# Minibinder design against signal recognition particle 19 kDa protein

The target was the signal recognition particle 19 kDa protein from a Candidatus Bathyarchaeota archaeon.

Target sequence: MKLKNRVIVWLVYLDSKRSRRSGRRLPRDIAVDNPKLEELIEAAKKLNLNPEAYPNKAYPRSWWDETGYIIVDKKWPKQELLKKLAEEIAKIRIDKSKMISR

Starting binder: HEEEEEDSPLFIAIMNLMDELVDMYTIFQMLAEQGRFSPRLQREMLRTLNRLIALARRAGDREEIAQFQRYYQRVKRLQ

Predicted complex (target, then binder):
């Protein structure tokens, strides 16, 4: 059974510190260094993707890491969706860095 | 070094099938948490794992073969 108009996004898909075998699905230069599920949720909300979050779920090839996933609206093809989420996390980090340094 | 292995046609085929399996497993677990069991989805996962095992054997990757066989047994016993 497939989800209709929804995409499962594992946090590890965006992680620049993981190999492709361990779950990364973006080129390292676009991916995020050690992403947090909270950042992924916030990014999905800012992109109006209606996220549902599932924390503490282990990705099958890294069962020792309970990184979690979200389910979001399929607003774009999966690869473009992942790229936009990673870019939005980077923006969130920059914005939070400016708030702290001031 | 690692990039050349990741680009081989056999590696790409394995990664694509792993993506399909992970999606199916996630959905299966979501249904199970709702008290629902999907024999159809279970069968699809087992077929995908058989294909993964065959690709791992072609690659000569003993660790991958063993890992996919363990996943197969785990999926077969899901209820």
């Amino acid at each position: 059974m497939k989800l209709k108009n929804r995409v499962i996004v594992w946090l590890v898909y965006l992680d620049s510190k993981r190999s492709r075998r361990s779950g990364r699905r973006l080129p390292r230069d676009i991916a995020v260094d050690n992403p947090k599920l909270e950042e992924l949720i916030e990014a999905a909300k800012k992109l109006n993707l209606n996220p549902e979050a599932y924390p503490n779920k282990a990705y099958p090839r890294s069962w020792w890491d309970e990184t979690g996933y979200i389910i979001v609206d399929k607003k774009w093809p999966k690869q473009e969706l992942l790229k936009k989420l990673a870019e939005e996390i980077a923006k969130i980090r920059i914005d939070k860095s400016k708030m702290i340094s001031r | 070094h690692e990039e050349e292995e990741e680009d081989s046609p056999l590696f790409i085929a394995i990664m694509n099938l792993m993506d399909e399996l992970v999606d199916m497993y996630t959905i299966f677990q979501m249904l199970a948490e709702q008290g629902r069991f999907s024999p159809r989805l279970q069968r699809e996962m087992l077929r995908t794992l058989n294909r993964l095992i065959a690709l791992a054997r072609r690659a000569g990757d003993r660790e991958e073969i063993a890992q996919f066989q363990r996943y197969y047994q785990r999926v077969k016993r899901l209820q």

All structures and binding outcomes here were computed, and none was measured in an experiment.

## 1. E5K

The short version for E5K: no predicted change in binding. Glu5, in the binder's first helix, only grazed target Arg21, and lysine found no lasting contact. The position probably lay too far out for its charge to matter. The starting design remained the running best.

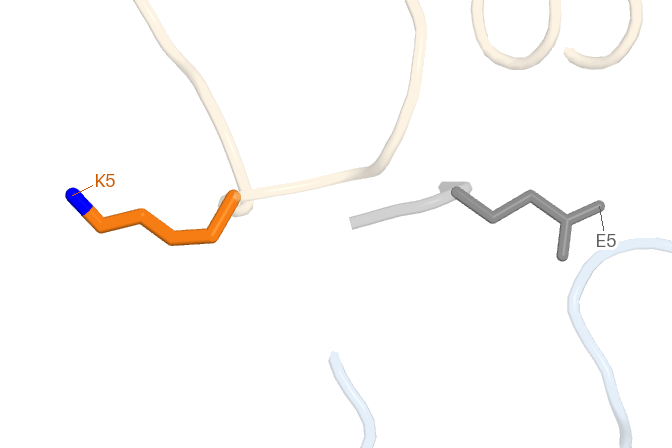
E5K with the old binder laid onto the new pose, old side chain gray and new orange; target residues, blue in these close-ups, are too distant to be drawn here. Throughout, dashed lines are the polar contacts of just the one model drawn; some don't hold up in repeat predictions, and the text doesn't count them.

## 2. L41W and D61Q

Status of L41W with D61Q: predicted affinity diminished versus the running best. Leu41 in helix 3 had brushed target Met1, and Asp61, in a binder loop, had formed a salt bridge with target Arg21. The mutant could not be placed reliably on the target. Either tryptophan's bulk or the lost charge could have been responsible.

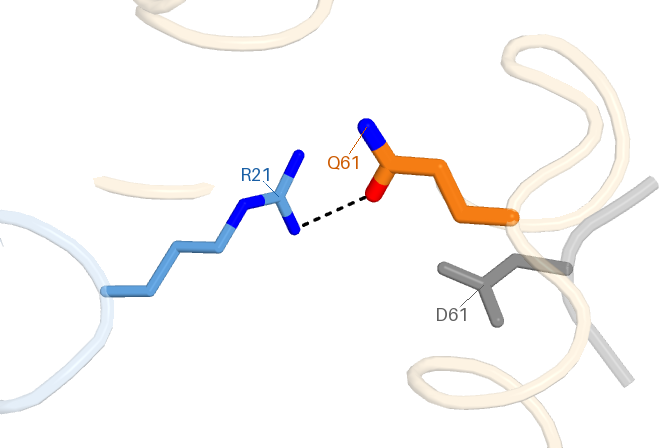
D61Q with target Arg21.

## 3. T26F and F68T

With T26F and F68T, the binder was predicted to bind less strongly. Thr26 in helix 2 had nestled against target Ile8 and Tyr69, while Phe68 in helix 4 lay against target Arg61. No dependable complex emerged. A large ring may have crowded the first site, or threonine may have covered too little of the second.

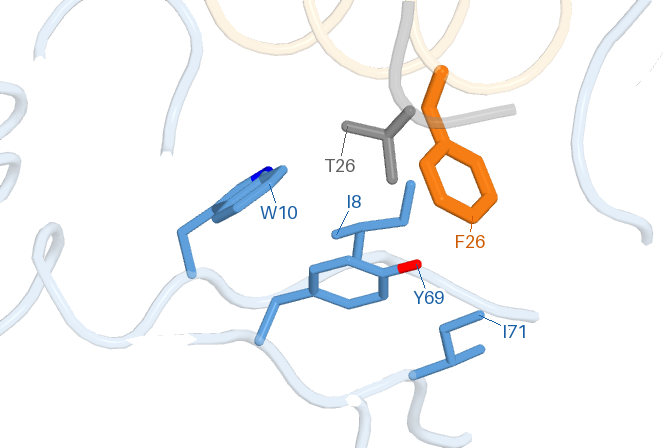
T26F with target Ile8, Trp10, Tyr69 and Ile71.

## 4. E64D

The short version for E64D: about the same predicted binding, so it was not kept. Glu64 in helix 4 had rested against target Arg21 and formed salt bridges with it and Arg61. The shorter aspartate kept only the bridge to Arg21, and binder Glu6 lost its packing with target Arg20. Reaching Arg61 from position 64 appeared dispensable.

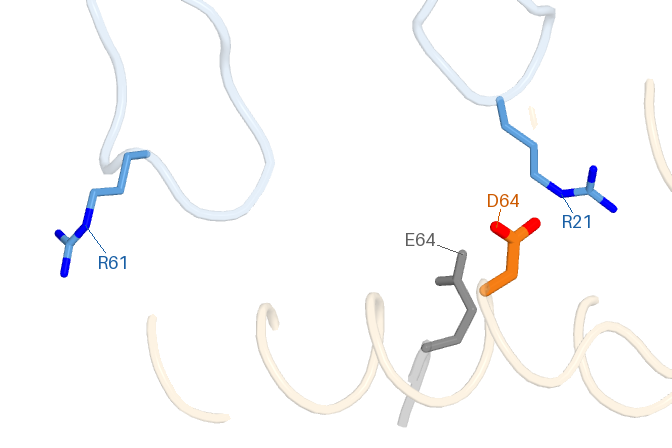
E64D with target Arg21 and Arg61.

## 5. E5Y

Status of E5Y: predicted affinity retained from the running best. Tyrosine skimmed target Arg21 just as glutamate had. Elsewhere, binder Tyr25 came to rest against target Pro60, with no evident benefit. As with lysine, position 5 seemed indifferent to its side chain, and the starting design stayed in place.

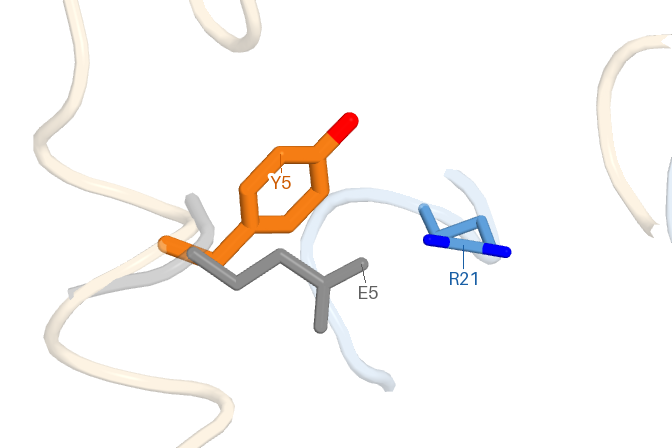
E5Y with target Arg21.

## 6. M15F and E64N

Given M15F and E64N, the binder was expected to hold the target less tightly. Met15 in helix 2 and Glu64 had both leaned on target Arg21, and the mutant's position on the target was uncertain. Asparagine removed a charge that aspartate had preserved, while phenylalanine put a rigid ring in place of a flexible chain. Their effects could not be separated.

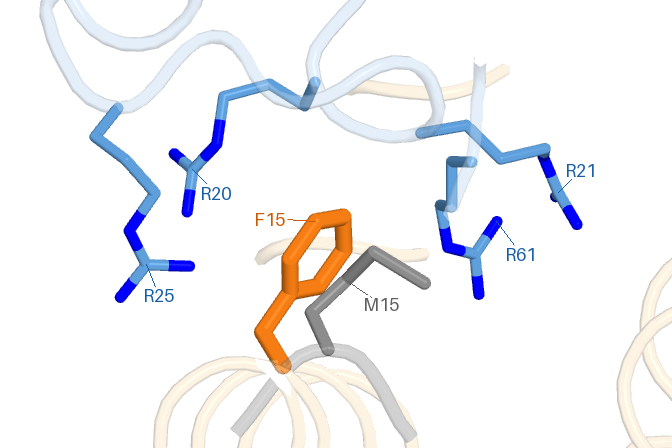
M15F with target Arg20, Arg21, Arg25 and Arg61.

## 7. D19E and T26L

The short version for D19E with T26L: weaker predicted binding. In helix 2, Asp19 had packed and formed a salt bridge with target Arg25, and Thr26 had met target Ile8 and Tyr69. No convincing binding arrangement was found. Both replacements were larger, so a snug fit may have been disturbed, although neither was tested alone.

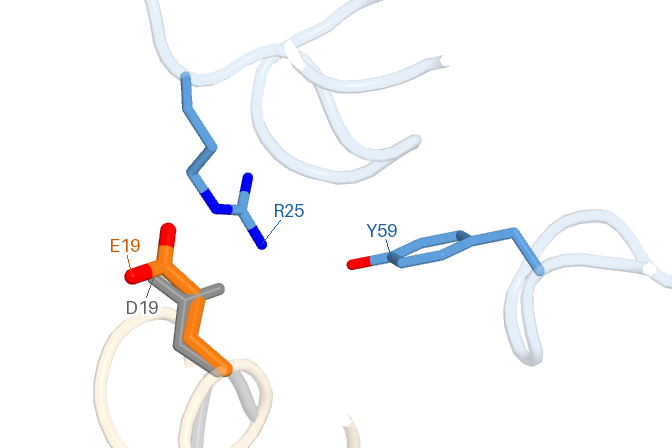
D19E with target Arg25 and Tyr59, the mutant laid onto the earlier design's pose.

## 8. I27D and E64D

Status of I27D with E64D: modelled affinity fell below the running best, with no reliable placement on the target. Ile27 in helix 2 had touched target Met1 and Leu3. Since E64D alone had been tolerated despite losing the bridge to target Arg61, I27D was the likelier cause. A charged carboxylate is a poor partner for hydrophobic side chains.

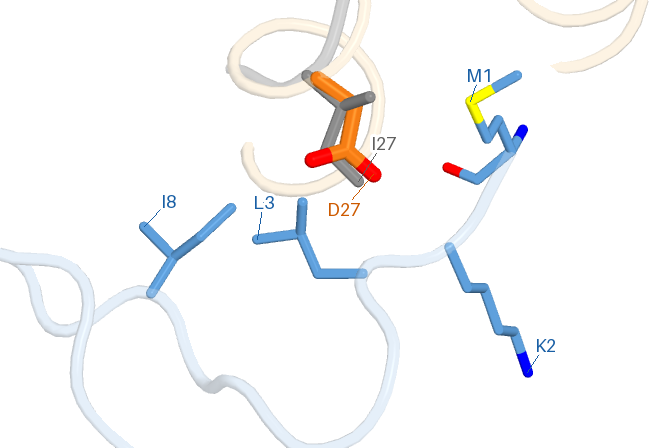
I27D with target Met1, Lys2, Leu3 and Ile8, the mutant laid onto the earlier design's pose.

## 9. E64K and F68V

Carrying E64K and F68V, the binder was predicted to bind more weakly. Glu64 had paired with target Arg21 and Arg61, and Phe68 had lain against Arg61. The mutant gave no trustworthy complex. Lysine may have been repelled by the arginines, and valine offered less surface than the ring it replaced.

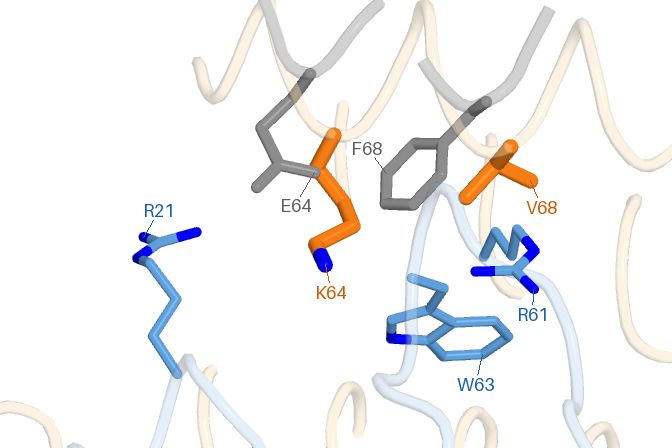
E64K and F68V with target Arg21, Arg61 and Trp63.

## 10. D23S and M30F

The short version for D23S with M30F: poorer predicted binding. Along helix 2, Asp23 had made a salt bridge with target Lys78, and Met30 had rested on target Ile71. Where the mutant would sit was unclear. Serine could not supply the charge, and phenylalanine may have fitted less readily than flexible methionine.

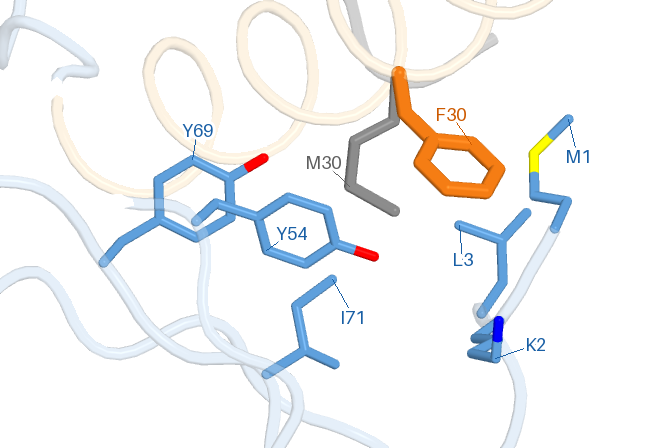
M30F with target Met1, Lys2, Leu3, Tyr54, Tyr69 and Ile71.

## 11. E64R and Q67N

Status of E64R with Q67N: predicted affinity lower than the running best, and no credible binding arrangement. Arginine put a positive charge where Glu64 had engaged target Arg21 and Arg61. Gln67, a turn further along helix 4, had only grazed Arg61. Repulsion was plausible, as with Lys64, though each reversal came with another change.

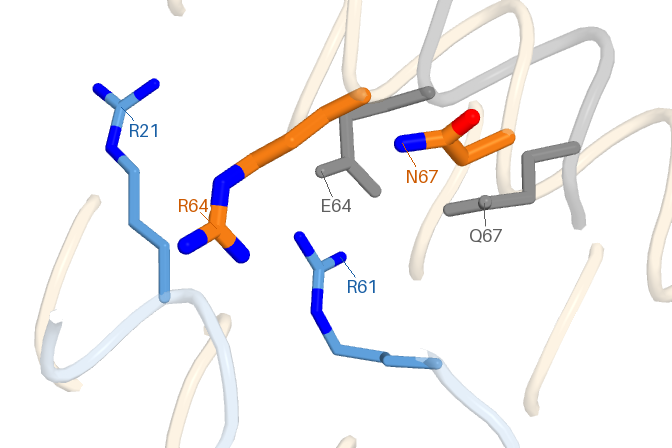
E64R and Q67N with target Arg21 and Arg61.

## 12. E64F and Q67E

With E64F and Q67E, the binder was predicted to bind more strongly. Phe64 gave up glutamate's salt bridges but still lay against target Arg21, while Glu67 turned a glancing contact with target Arg61 into a salt bridge. Binder Glu63 now paired with Arg21, Tyr25 met target Pro60, and Phe68 lost its packing with Arg61.

Aromatic rings can pack well against arginine, and neighboring acids seemed to take over the charge pairing. Neither change could be credited alone. Both were carried forward in the new running best.

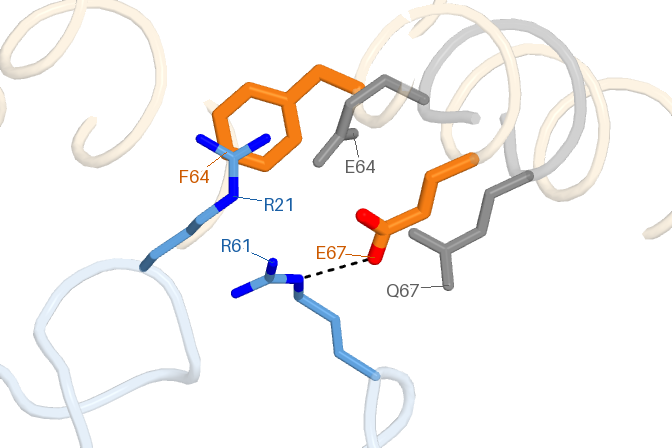
E64F and Q67E with target Arg21 and Arg61.

## 13. M15E and L31E

The short version for M15E with L31E: better predicted binding. In the running best, Met15 had touched target Arg20 and made a backbone hydrogen bond to target Arg25. Glu15 formed salt bridges with these arginines and packed against Arg25. Position 31, further along helix 2, had no persistent contact before or after.

Elsewhere, binder Met30 gained packing with target Tyr54, Asp19 lost its links to target Tyr13 and Lys78, and Ile27 left target Lys2. An acid among arginines was the more plausible source of the gain, but it was not isolated. Both changes joined the running best.

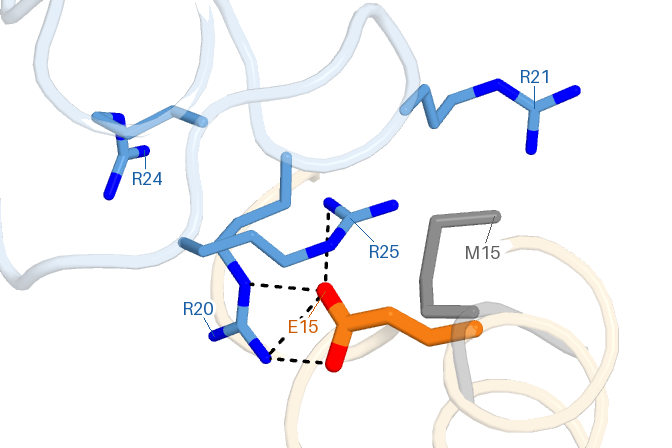
M15E with target Arg20, Arg21, Arg24 and Arg25.

## 14. D19Q and E67K

Status of D19Q with E67K: predicted affinity far below the running best. Asp19 had formed a salt bridge with target Arg25, and Glu67 with target Arg61. The mutant neutralized the first acid and reversed the second, and it could not be positioned reliably. Lost charge complementarity probably explained the large drop, though each change's share was unknown.

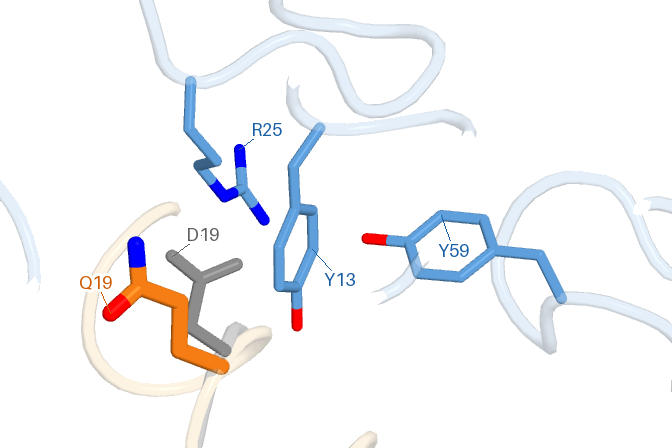
D19Q with target Tyr13, Arg25 and Tyr59.

## 15. Y25H

Changed by Y25H, the binder was expected to bind much more strongly. Tyr25 in helix 2 had rested against target Pro60, and histidine did the same. The smaller ring may have fitted more comfortably, but the contacts did not explain so large a gain. This mutant became the running best.

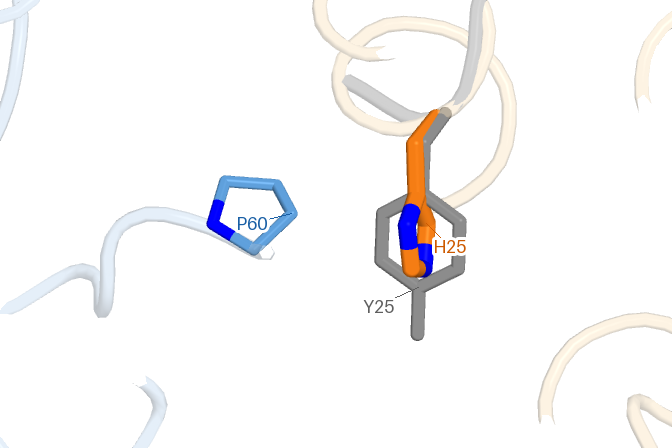
Y25H with target Pro60.

## 16. E63R

The short version for E63R: essentially unchanged predicted binding. Glu63 in helix 4 had formed a salt bridge with target Arg21. Arginine packed against that residue instead, bringing like charges close together. The packing may have offset the repulsion, or the bridge may have contributed little. The running best kept Glu63.

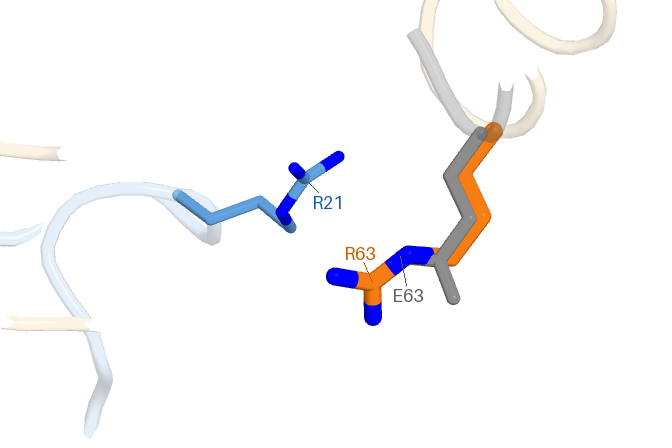
E63R with target Arg21.

## 17. E31D and E67L

Status of E31D with E67L: computed affinity greatly diminished versus the running best. Glu31 had just brushed target Met1, and aspartate made no steady contact. Leu67 still touched target Arg61 but could not form the salt bridge. Binder Glu3 also lost its bridge to target Arg24, while Val22 and Thr26 lost packing with target Arg61 and Trp10, respectively.

Together with the mutant containing E67K, this suggested that the acid at 67 mattered. However, aspartate favors helices less than glutamate does, so E31D could have contributed.

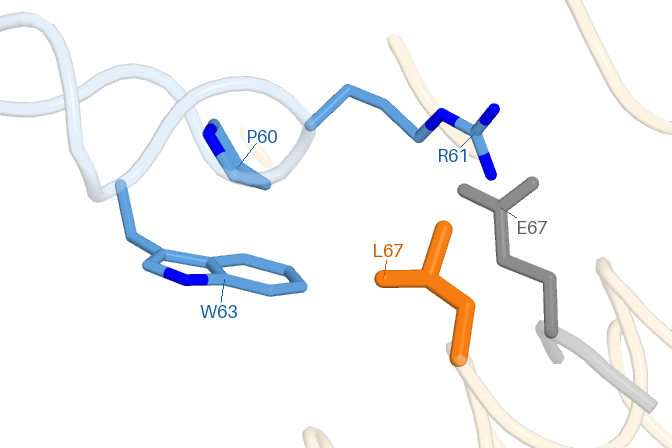
E67L with target Pro60, Arg61 and Trp63.

## 18. M30L

With M30L, the binder was predicted to bind about as strongly as before. Met30 had contacted target Ile71, whereas leucine leaned on target Tyr54, and binder Glu3 lost its salt bridge with target Arg24. One medium-sized hydrophobic side chain seemed to serve as well as the other. The running best kept methionine.

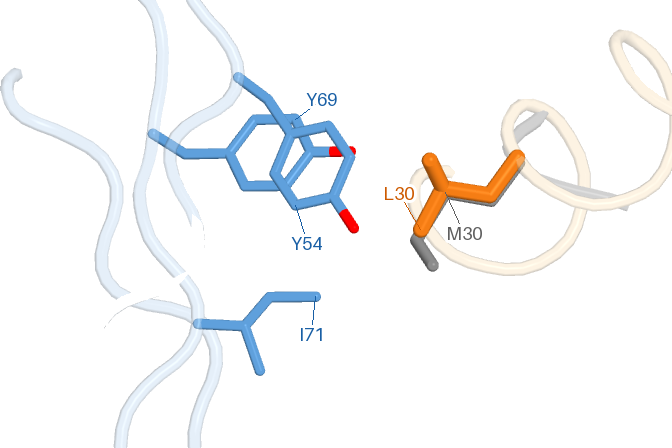
M30L with target Tyr54, Tyr69 and Ile71.

## Final design

The best design overall was mutant 15, which carried M15E, Y25H, L31E, E64F and Q67E. It was predicted to bind far better than the starting design, with a confidently modelled interface.

Final binder: HEEEEEDSPLFIAIENLMDELVDMHTIFQMEAEQGRFSPRLQREMLRTLNRLIALARRAGDREFIAEFQRYYQRVKRLQ

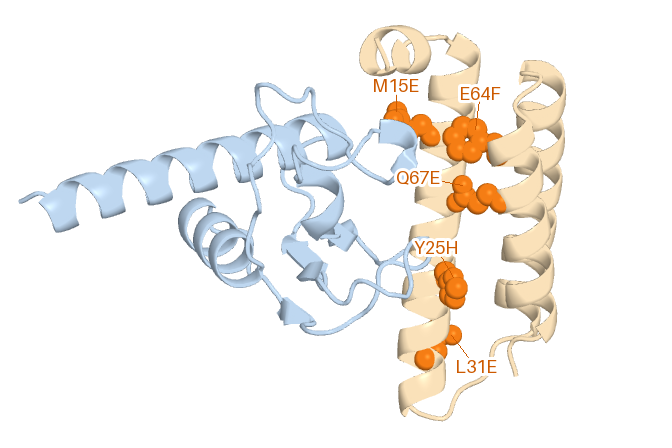
The whole final complex, with the target pale blue, the binder pale orange and side chains that differ from the start as orange spheres.

## What the predictions favor

The predictions favor acids facing this target's many basic residues. In the final model, binder Glu15 paired with target Arg20 and Arg25, Asp19 with Arg25, Asp61 with Arg21, and Glu67 with Arg61. Binder Asp23 and Glu33 met target Lys78 and Lys57, while Glu3 and Asp7 added bridges from the first helix. Not every acid was needed: positions 5 and 63 tolerated charge reversal, and phenylalanine suited 64 when accompanied by Glu67.

Helix 2 carried most of the packing, with modestly sized side chains. Binder Val22 and Thr26 sat against target Trp10 and its neighbors, Ile27 against Met1, Leu3 and Ile8, and Met30 against Ile71, with leucine an acceptable substitute at 30. Histidine at 25, beside target Pro60, had the clearest individual support over the residue it replaced.

The predictions argue against charge at 27, larger side chains at 26, phenylalanine at 30, positive charge at 64, small residues at 68, and removing the acids at 19, 23, 61 or 67. These cautions all came from mutants with paired changes, so each remains an inference.